User: Which surface of the target does this binder cover? The target is a VapC family toxin from a Rickettsiales type II toxin-antitoxin system, and the binder is a 69-residue minibinder.

Target: MNKVILDASAFLALVNNEAGKDVVEPLLPYSIMSSVNISEVVSELNSKLSLPIEHIQKILCLIPEVYQFDKNLAIQAGLLKKSVTHLGLSLGDRACLALADHLTLPVYTADKAWSKLHTDIIITQIR

Starting binder: NEELYVAAARFFLKYIRLYAQGKVDEESEPVKKFLKAFDDVIEAFKNGDDEKPPLKSLKQAKEDILDSQ

In silico complex, binder last:
Amino acid sequence: MNKVILDASAFLALVNNEAGKDVVEPLLPYSIMSSVNISEVVSELNSKLSLPIEHIQKILCLIPEVYQFDKNLAIQAGLLKKSVTHLGLSLGDRACLALADHLTLPVYTADKAWSKLHTDIIITQIR
Amino acid sequence: NEELYVAAARFFLKYIRLYAQGKVDEESEPVKKFLKAFDDVIEAFKNGDDEKPPLKSLKQAKEDILDSQ
């Protein structure tokens, strides 16, 4: 199976036992996440579950590849803002989309607003 | 193999949910064994090790945690 990108909402659906988890679970061995989305996941796990950092780190080990948000990806994410302002996408969302475009890989998300994107990126809703 | 990775993730996330509910004694031997077995499975997968990681041990350690509740 080819590699896939998960945004923060898709990964959190699995961790939090939410609708769409059964779509995400089999994808884990093939998953890539932007380091910006990792920051969003850590913030949510720390604030919502009050987990110690050791357990948070083990949860993050479920993602085989964390892709660093470098200058080129930051430029791509910045350039996306004009075309997606009407959808209210965060920096994390744009980092995820920039990564998908950079790697030419599909993205899985729980955010229904992404269905309104005009893009060549293959986007799958998990729920 | 990928099926073992998915099973390990499933067992570990069940542990996380128990932990978040305050149902885990972190100092117990079943928990220590479970966390060690999880680390071993993840490392074997990331290193491409075809020798089977201790999934049976991981499943047993999860059950031992539940029994000790």

Reply: It covers a largely hydrophobic patch formed by the target's Leu14, Val15, Leu28, Pro29, Ile59 and Leu62, alongside the polar Glu25, His55 and Lys58. The binder's first helix supplies most contacts, with help from its second. All structures and binding effects here are computed, not measured.

User: I'm worried that Tyr5 to Phe, Ala20 to Arg and Phe38 to Tyr might wreck binding. Should I be?

Reply: No, binding is predicted to improve, and this mutant becomes the running best. Phe5 gives up the tyrosine's hydrogen bonds to the target backbone but still packs against the target's Leu28, Pro29 and Leu62. Where alanine only grazed the target's Leu49, Arg20 bonds to its backbone and reaches Leu51. Tyr38 keeps its packing and adds a bond to the backbone of the target's Lys58. No substitution can be credited alone.

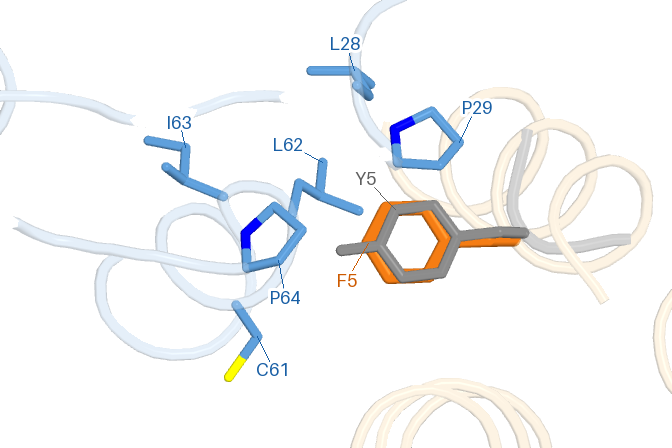
Tyr5 to Phe near the target's Leu28, Pro29 and Leu62, with the old side chain gray, the new one orange and target residues blue. In every panel, a dashed line is a polar contact in that particular model; the text counts only contacts that most of the models share.

User: Would swapping the running best for the mutant with Glu3 to Pro, Lys46 to Arg and Asp67 to Asn help?

Reply: No, it is a lateral move in the predictions, so it is not kept. Arg46, unlike the lysine, bonds to the backbone of the target's Cys61 and Ile63, but the binder's Ile42 loses Cys61, perhaps offsetting that. Positions 3 and 67 make no lasting contact either way.

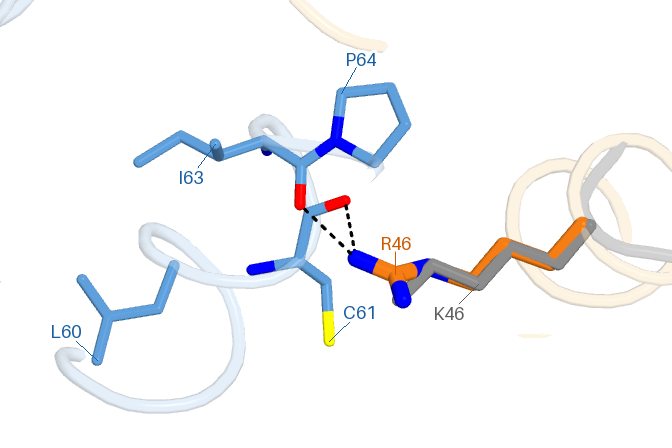
Lys46 to Arg near the target's Cys61, Ile63 and Pro64.

User: How do Val6 to Ser, Glu26 to Ser and Lys46 to Arg change affinity?

Reply: Predicted affinity hardly moves, and the running best stays. Ser6 trades packing on the target's Glu25 and Pro29 for a hydrogen bond to the Glu25 backbone, and Arg46 again bonds to the target. However, binder position 26 loses its bond to the target's His55, and Arg20 its bond to Leu49. Gains and losses may cancel.

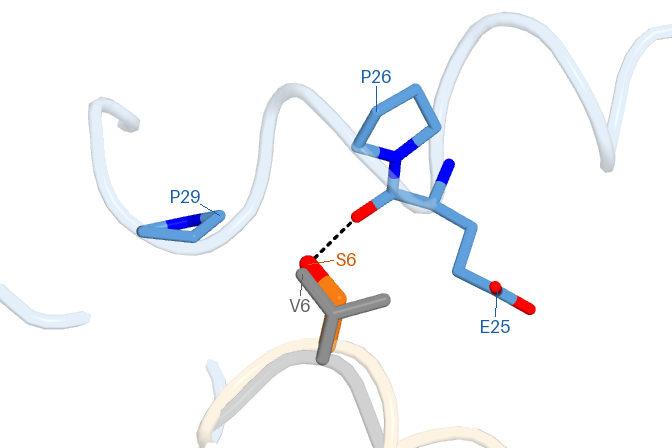
Val6 to Ser near the target's Glu25, Pro26 and Pro29.

User: Should I worry about Glu2 to Gly, Ala9 to Gly and Ile65 to Val?

Reply: No, they should enhance binding, making this the new running best. Gly2 only brushes the target's Pro29 and Tyr30, and Gly9 its Leu62, where the old side chains packed. Position 65 stays out of contact. The binder's Asn1 gains a backbone hydrogen bond to the target's Tyr30, so smaller residues may let this end settle closer.

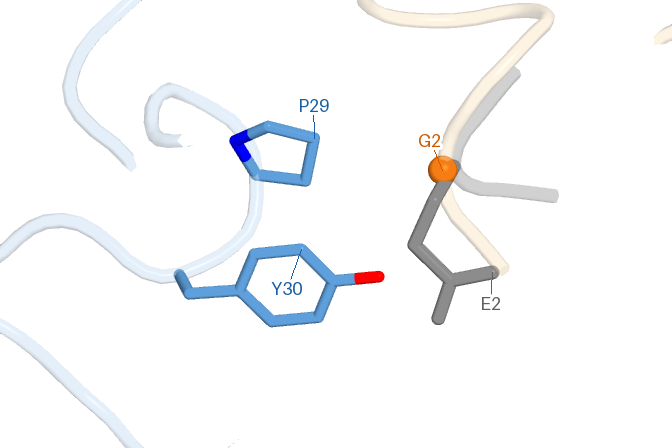
Glu2 to Gly near the target's Pro29 and Tyr30.

User: Would the mutant with Phe5 to Tyr, Ile16 to Phe and Phe45 to Leu be an improvement?

Reply: No, it is a large predicted setback and is dropped. Tyr5 bonds to the backbone of the target's Cys61 but leaves Leu28. Phe16 picks up the target's Val15 while losing His55, and Leu45 gives up the ring's packing on the target's Pro29 and Pro64. Tyrosine served at position 5 in the starting design, so the other substitutions may matter more.

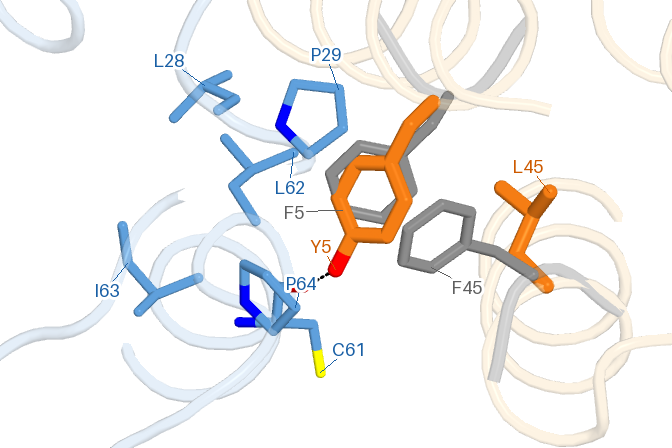
Phe5 to Tyr and Phe45 to Leu near the target's Leu28, Pro29, Cys61 and Pro64.

User: What do Val6 to Ser, Phe11 to Ile and Glu26 to Ser do to affinity?

Reply: They probably raise it, and this mutant becomes the running best. Ser6 loses the target's Pro29 but both packs on Glu25 and bonds to its backbone. The binder's Glu26 was by now only grazing the target, and Ser26 and Ile11 make no steady contact. The backbone bond to the target's Tyr30 passes from Asn1 to Gly2. Both serines appeared in an earlier neutral mutant, so Ile11 or the changed background may matter.

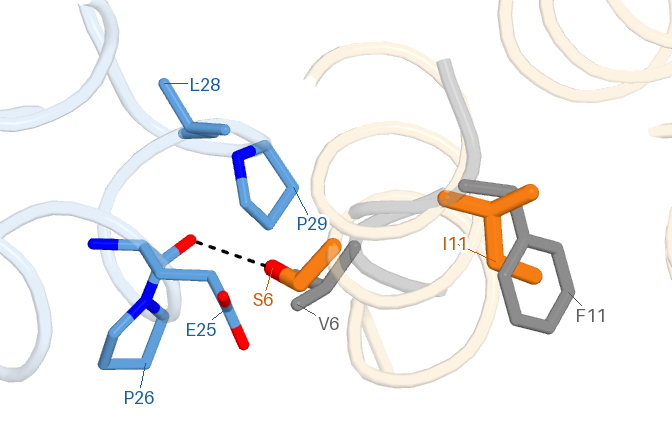
Val6 to Ser and Phe11 to Ile, with the target's Glu25, Pro26, Leu28 and Pro29.

User: Could Leu13 to Gly, Arg17 to Phe and Phe45 to His wreck binding?

Reply: Yes, binding is predicted to worsen sharply, so the running best stands. Leu13 packed against the target's Leu14, Val15 and Leu62, and glycine has no side chain to fill that space. Phe17 loses the target's Asn17, while His45 leaves Pro64 and scarcely reaches Pro29. Lost hydrophobic packing is a likely cause.

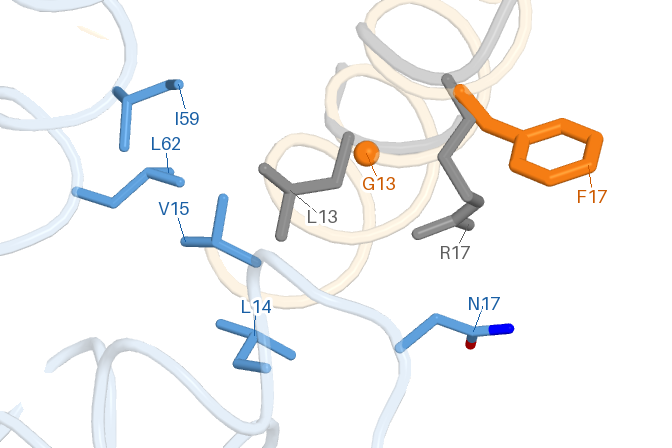
Leu13 to Gly and Arg17 to Phe near the target's Leu14, Val15, Asn17 and Leu62.

User: Would switching to Ile16 to Leu, Leu35 to Glu and Tyr38 to Val give a better binder?

Reply: No, the predictions show a major setback, and it is discarded. Leu16 keeps the target's His55 and Ile59 but loses Leu51. Glu35 only skims the target's Lys58, where leucine packed. Val38 still touches that lysine but loses the backbone bond and the target's Leu62. Lysine has a long hydrocarbon stem, so an opposite charge need not replace good packing.

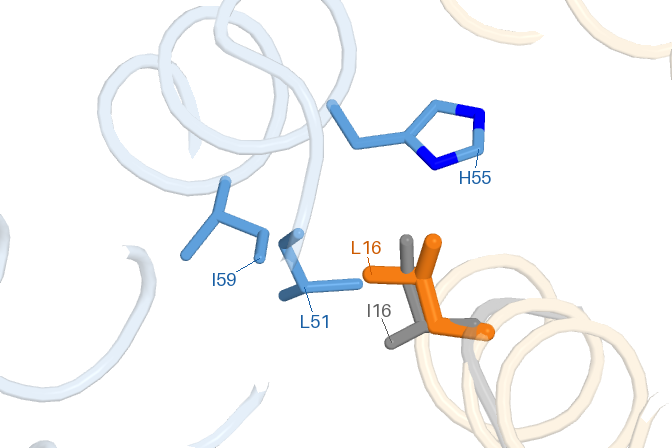
Ile16 to Leu near the target's Leu51, His55 and Ile59.

User: How does affinity respond to Asn1 to Gln, Phe5 to Arg and Tyr15 to Thr?

Reply: It probably falls steeply, so none is kept. Arg5 bonds to the backbone of the target's Cys61 but abandons the ring's packing on Leu28, Pro29, Leu62 and Pro64, a nonpolar site that seems ill suited to a charge. Thr15 loses both packing and hydrogen bonding with the target's His55. Gln1 loses only a faint touch on the target's Tyr30.

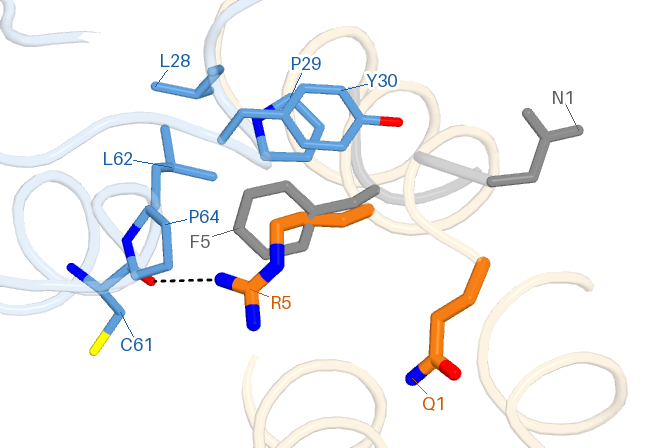
Phe5 to Arg and Asn1 to Gln near the target's Leu28, Pro29, Tyr30 and Leu62.

User: I'm uneasy about Leu13 to Phe, Leu35 to Asp and Asp39 to Glu. Should I be?

Reply: Yes, predicted binding weakens, and the running best remains. Phe13 keeps leucine's partners and adds the target's Ile59. Asp35 replaces packing on the target's Lys58 with a salt bridge, but Glu39 loses the existing one. The binder's Tyr15 also leaves the target's His55, so the bulkier ring may be displacing the helix.

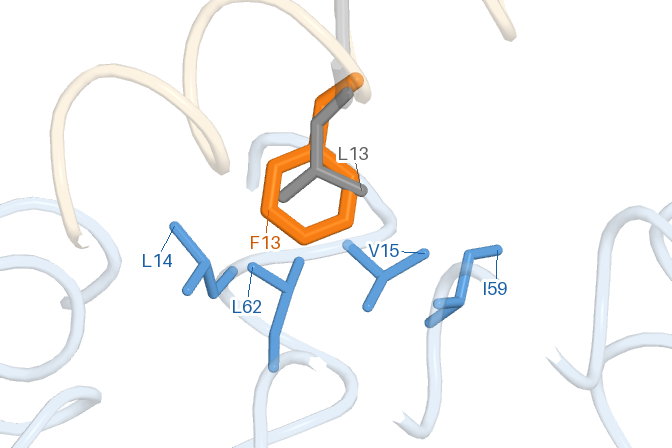
Leu13 to Phe near the target's Leu14, Val15, Ile59 and Leu62.

User: Would the mutant with Ser28 to Thr, Lys32 to Gln and Asp67 to Asn beat the running best?

Reply: No, it is a predicted step back and is set aside. None of these binder positions holds a steady contact before or after. Gly2 loses its bond to the target's Tyr30, but the contacts otherwise leave the result unexplained.

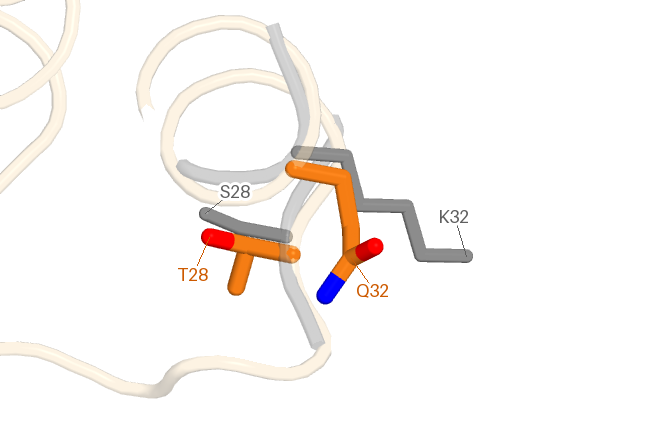
Ser28 to Thr and Lys32 to Gln, with no target residue close enough to be drawn.

User: How do Phe5 to Leu, Arg10 to Ile and Leu13 to Glu affect affinity?

Reply: They probably lower it greatly, and the mutant is dropped. Leu5 retains only the target's Leu62 from the ring's partners. Ile10 still packs on the target's Glu25 but cannot form arginine's salt bridge. Glu13 leaves the hydrophobic patch for the target's Asn17, plausibly because burying a charge is costly.

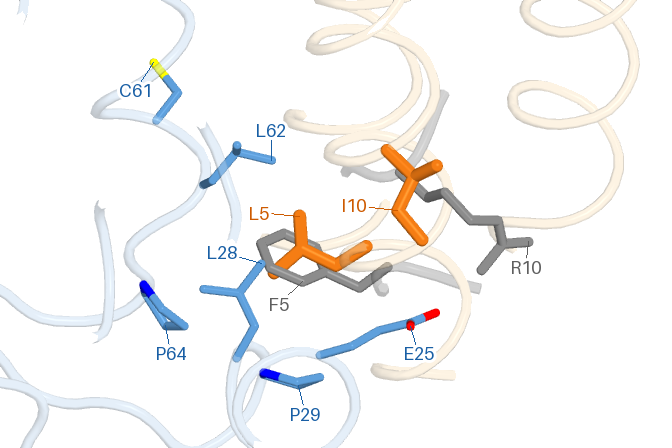
Phe5 to Leu and Arg10 to Ile near the target's Glu25, Leu28, Pro29 and Leu62.

User: Might Leu13 to Phe, Ile16 to Arg and Leu35 to Phe damage binding?

Reply: Yes, binding is predicted to be much weaker, so nothing carries forward. Phe13 keeps leucine's partners, and Phe35 spreads from the target's Lys58 onto Glu54 and His55. Arg16 bonds to the backbone of the target's Val15 but gives up His55 and Ile59. As in the other Phe13 mutant, the binder's Tyr15 loses His55, suggesting that added bulk disturbs the fit.

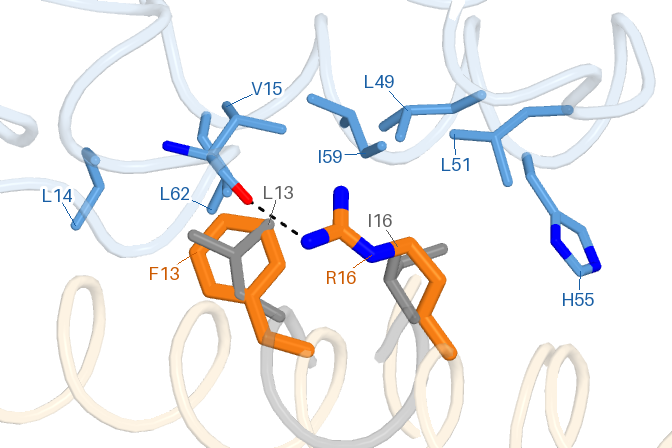
Leu13 to Phe and Ile16 to Arg near the target's Val15, Leu51, His55 and Ile59.

User: Would trading the running best for Phe5 to Pro, Arg20 to Asp and Leu35 to Gly pay off?

Reply: No, it is a severe predicted setback, and the running best holds. Pro5 keeps only the target's Pro29. Asp20 loses the backbone bond to the target's Leu49 and the packing on Leu51, while Gly35 hardly meets the target's Lys58. Proline and glycine can also destabilize helices.

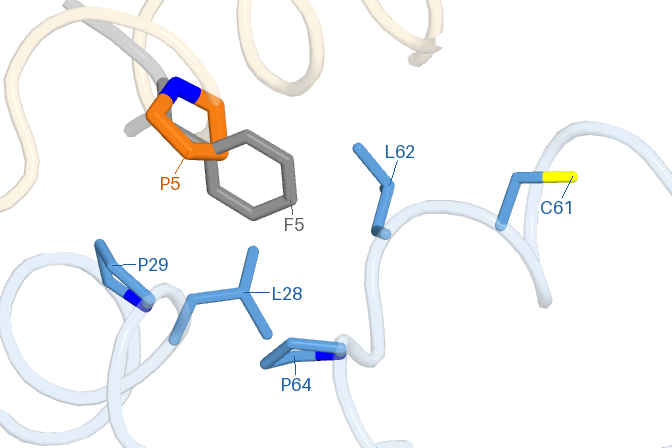
Phe5 to Pro near the target's Leu28, Pro29, Leu62 and Pro64.

User: What happens to affinity with Gly9 to Leu, Phe12 to Gln and Leu13 to Trp?

Reply: It probably drops a long way, and the mutant is discarded. No reliable bound arrangement emerges, so the new contacts are unknown. Gly9 and Leu13 lay beside the target's Leu62, where larger residues may clash, and Phe12 packed on the target's Lys58 and Ile59, which polar glutamine may cover poorly.

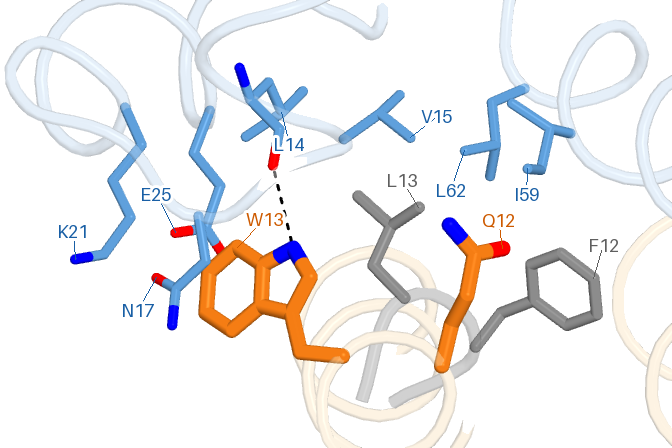
Leu13 to Trp and Phe12 to Gln near the target's Leu14, Val15, Ile59 and Leu62.

User: Should I fear for binding with Arg20 to Val, Lys33 to Arg and Lys46 to Arg?

Reply: No, predicted binding is about the same, and the running best stays. Val20 still packs on the target's Leu49 but loses the backbone bond and Leu51, while the binder's Arg17 gains a bond to the backbone of the target's Leu14. Arg46 just grazes the target's Cys61, and position 33 stays out of contact. Arginine seems dispensable at position 20.

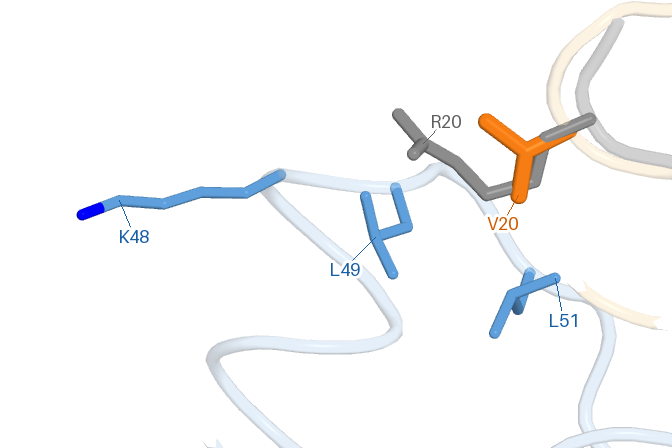
Arg20 to Val near the target's Lys48, Leu49 and Leu51.

User: Would the mutant with Gly9 to Ala, Val31 to Ala and Gln60 to Glu improve on the running best?

Reply: No, it is a predicted setback and is not kept. Ala9 restores packing on the target's Leu62, yet the binder's Gly2 loses its bond to Tyr30 and Tyr15 loses His55. Even a methyl group may nudge the helix, although positions 31 and 60, both out of contact, could act through the fold.

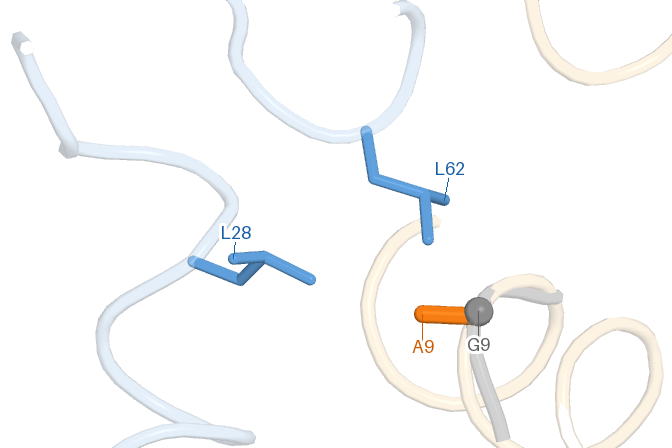
Gly9 to Ala near the target's Leu28 and Leu62.

User: Which design comes out best, and what does this target want?

Reply: The best carries Glu2 to Gly, Tyr5 to Phe, Val6 to Ser, Ala9 to Gly, Phe11 to Ile, Ala20 to Arg, Glu26 to Ser, Phe38 to Tyr and Ile65 to Val. It is predicted to bind far better than the start, with a confidently modelled interface.

Final binder: NGELFSAAGRIFLKYIRLYRQGKVDSESEPVKKFLKAYDDVIEAFKNGDDEKPPLKSLKQAKEDVLDSQ

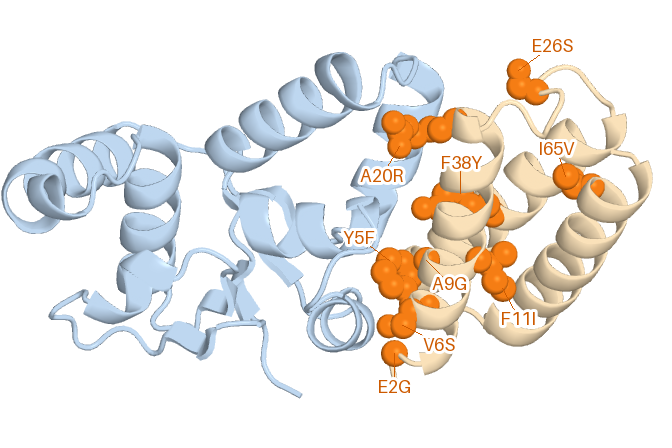
The final complex, with the target pale blue, the binder pale orange and side chains that differ from the start as orange spheres.

Since substitutions come in groups, individual preferences are inferences. The predictions favor a closely fitted hydrophobic core: binder rings at 5 and 45 around the target's Pro29 and Pro64, Leu13 against its Leu14, Val15 and Leu62, and Phe12 and Ile16 over its Ile59, with little bulk at 9.

Around that core, they favor the binder's Ser6 and Arg10 at the target's Glu25, Tyr15 and Tyr19 at its His55, and Leu35, Tyr38 and Asp39 at its Lys58. Binder positions 20 and 46 appear more tolerant. The predictions argue against charges at 5, 13 or 16, shrinking the interface rings, enlarging 9, 13 or 16, and giving up core packing for an extra hydrogen bond.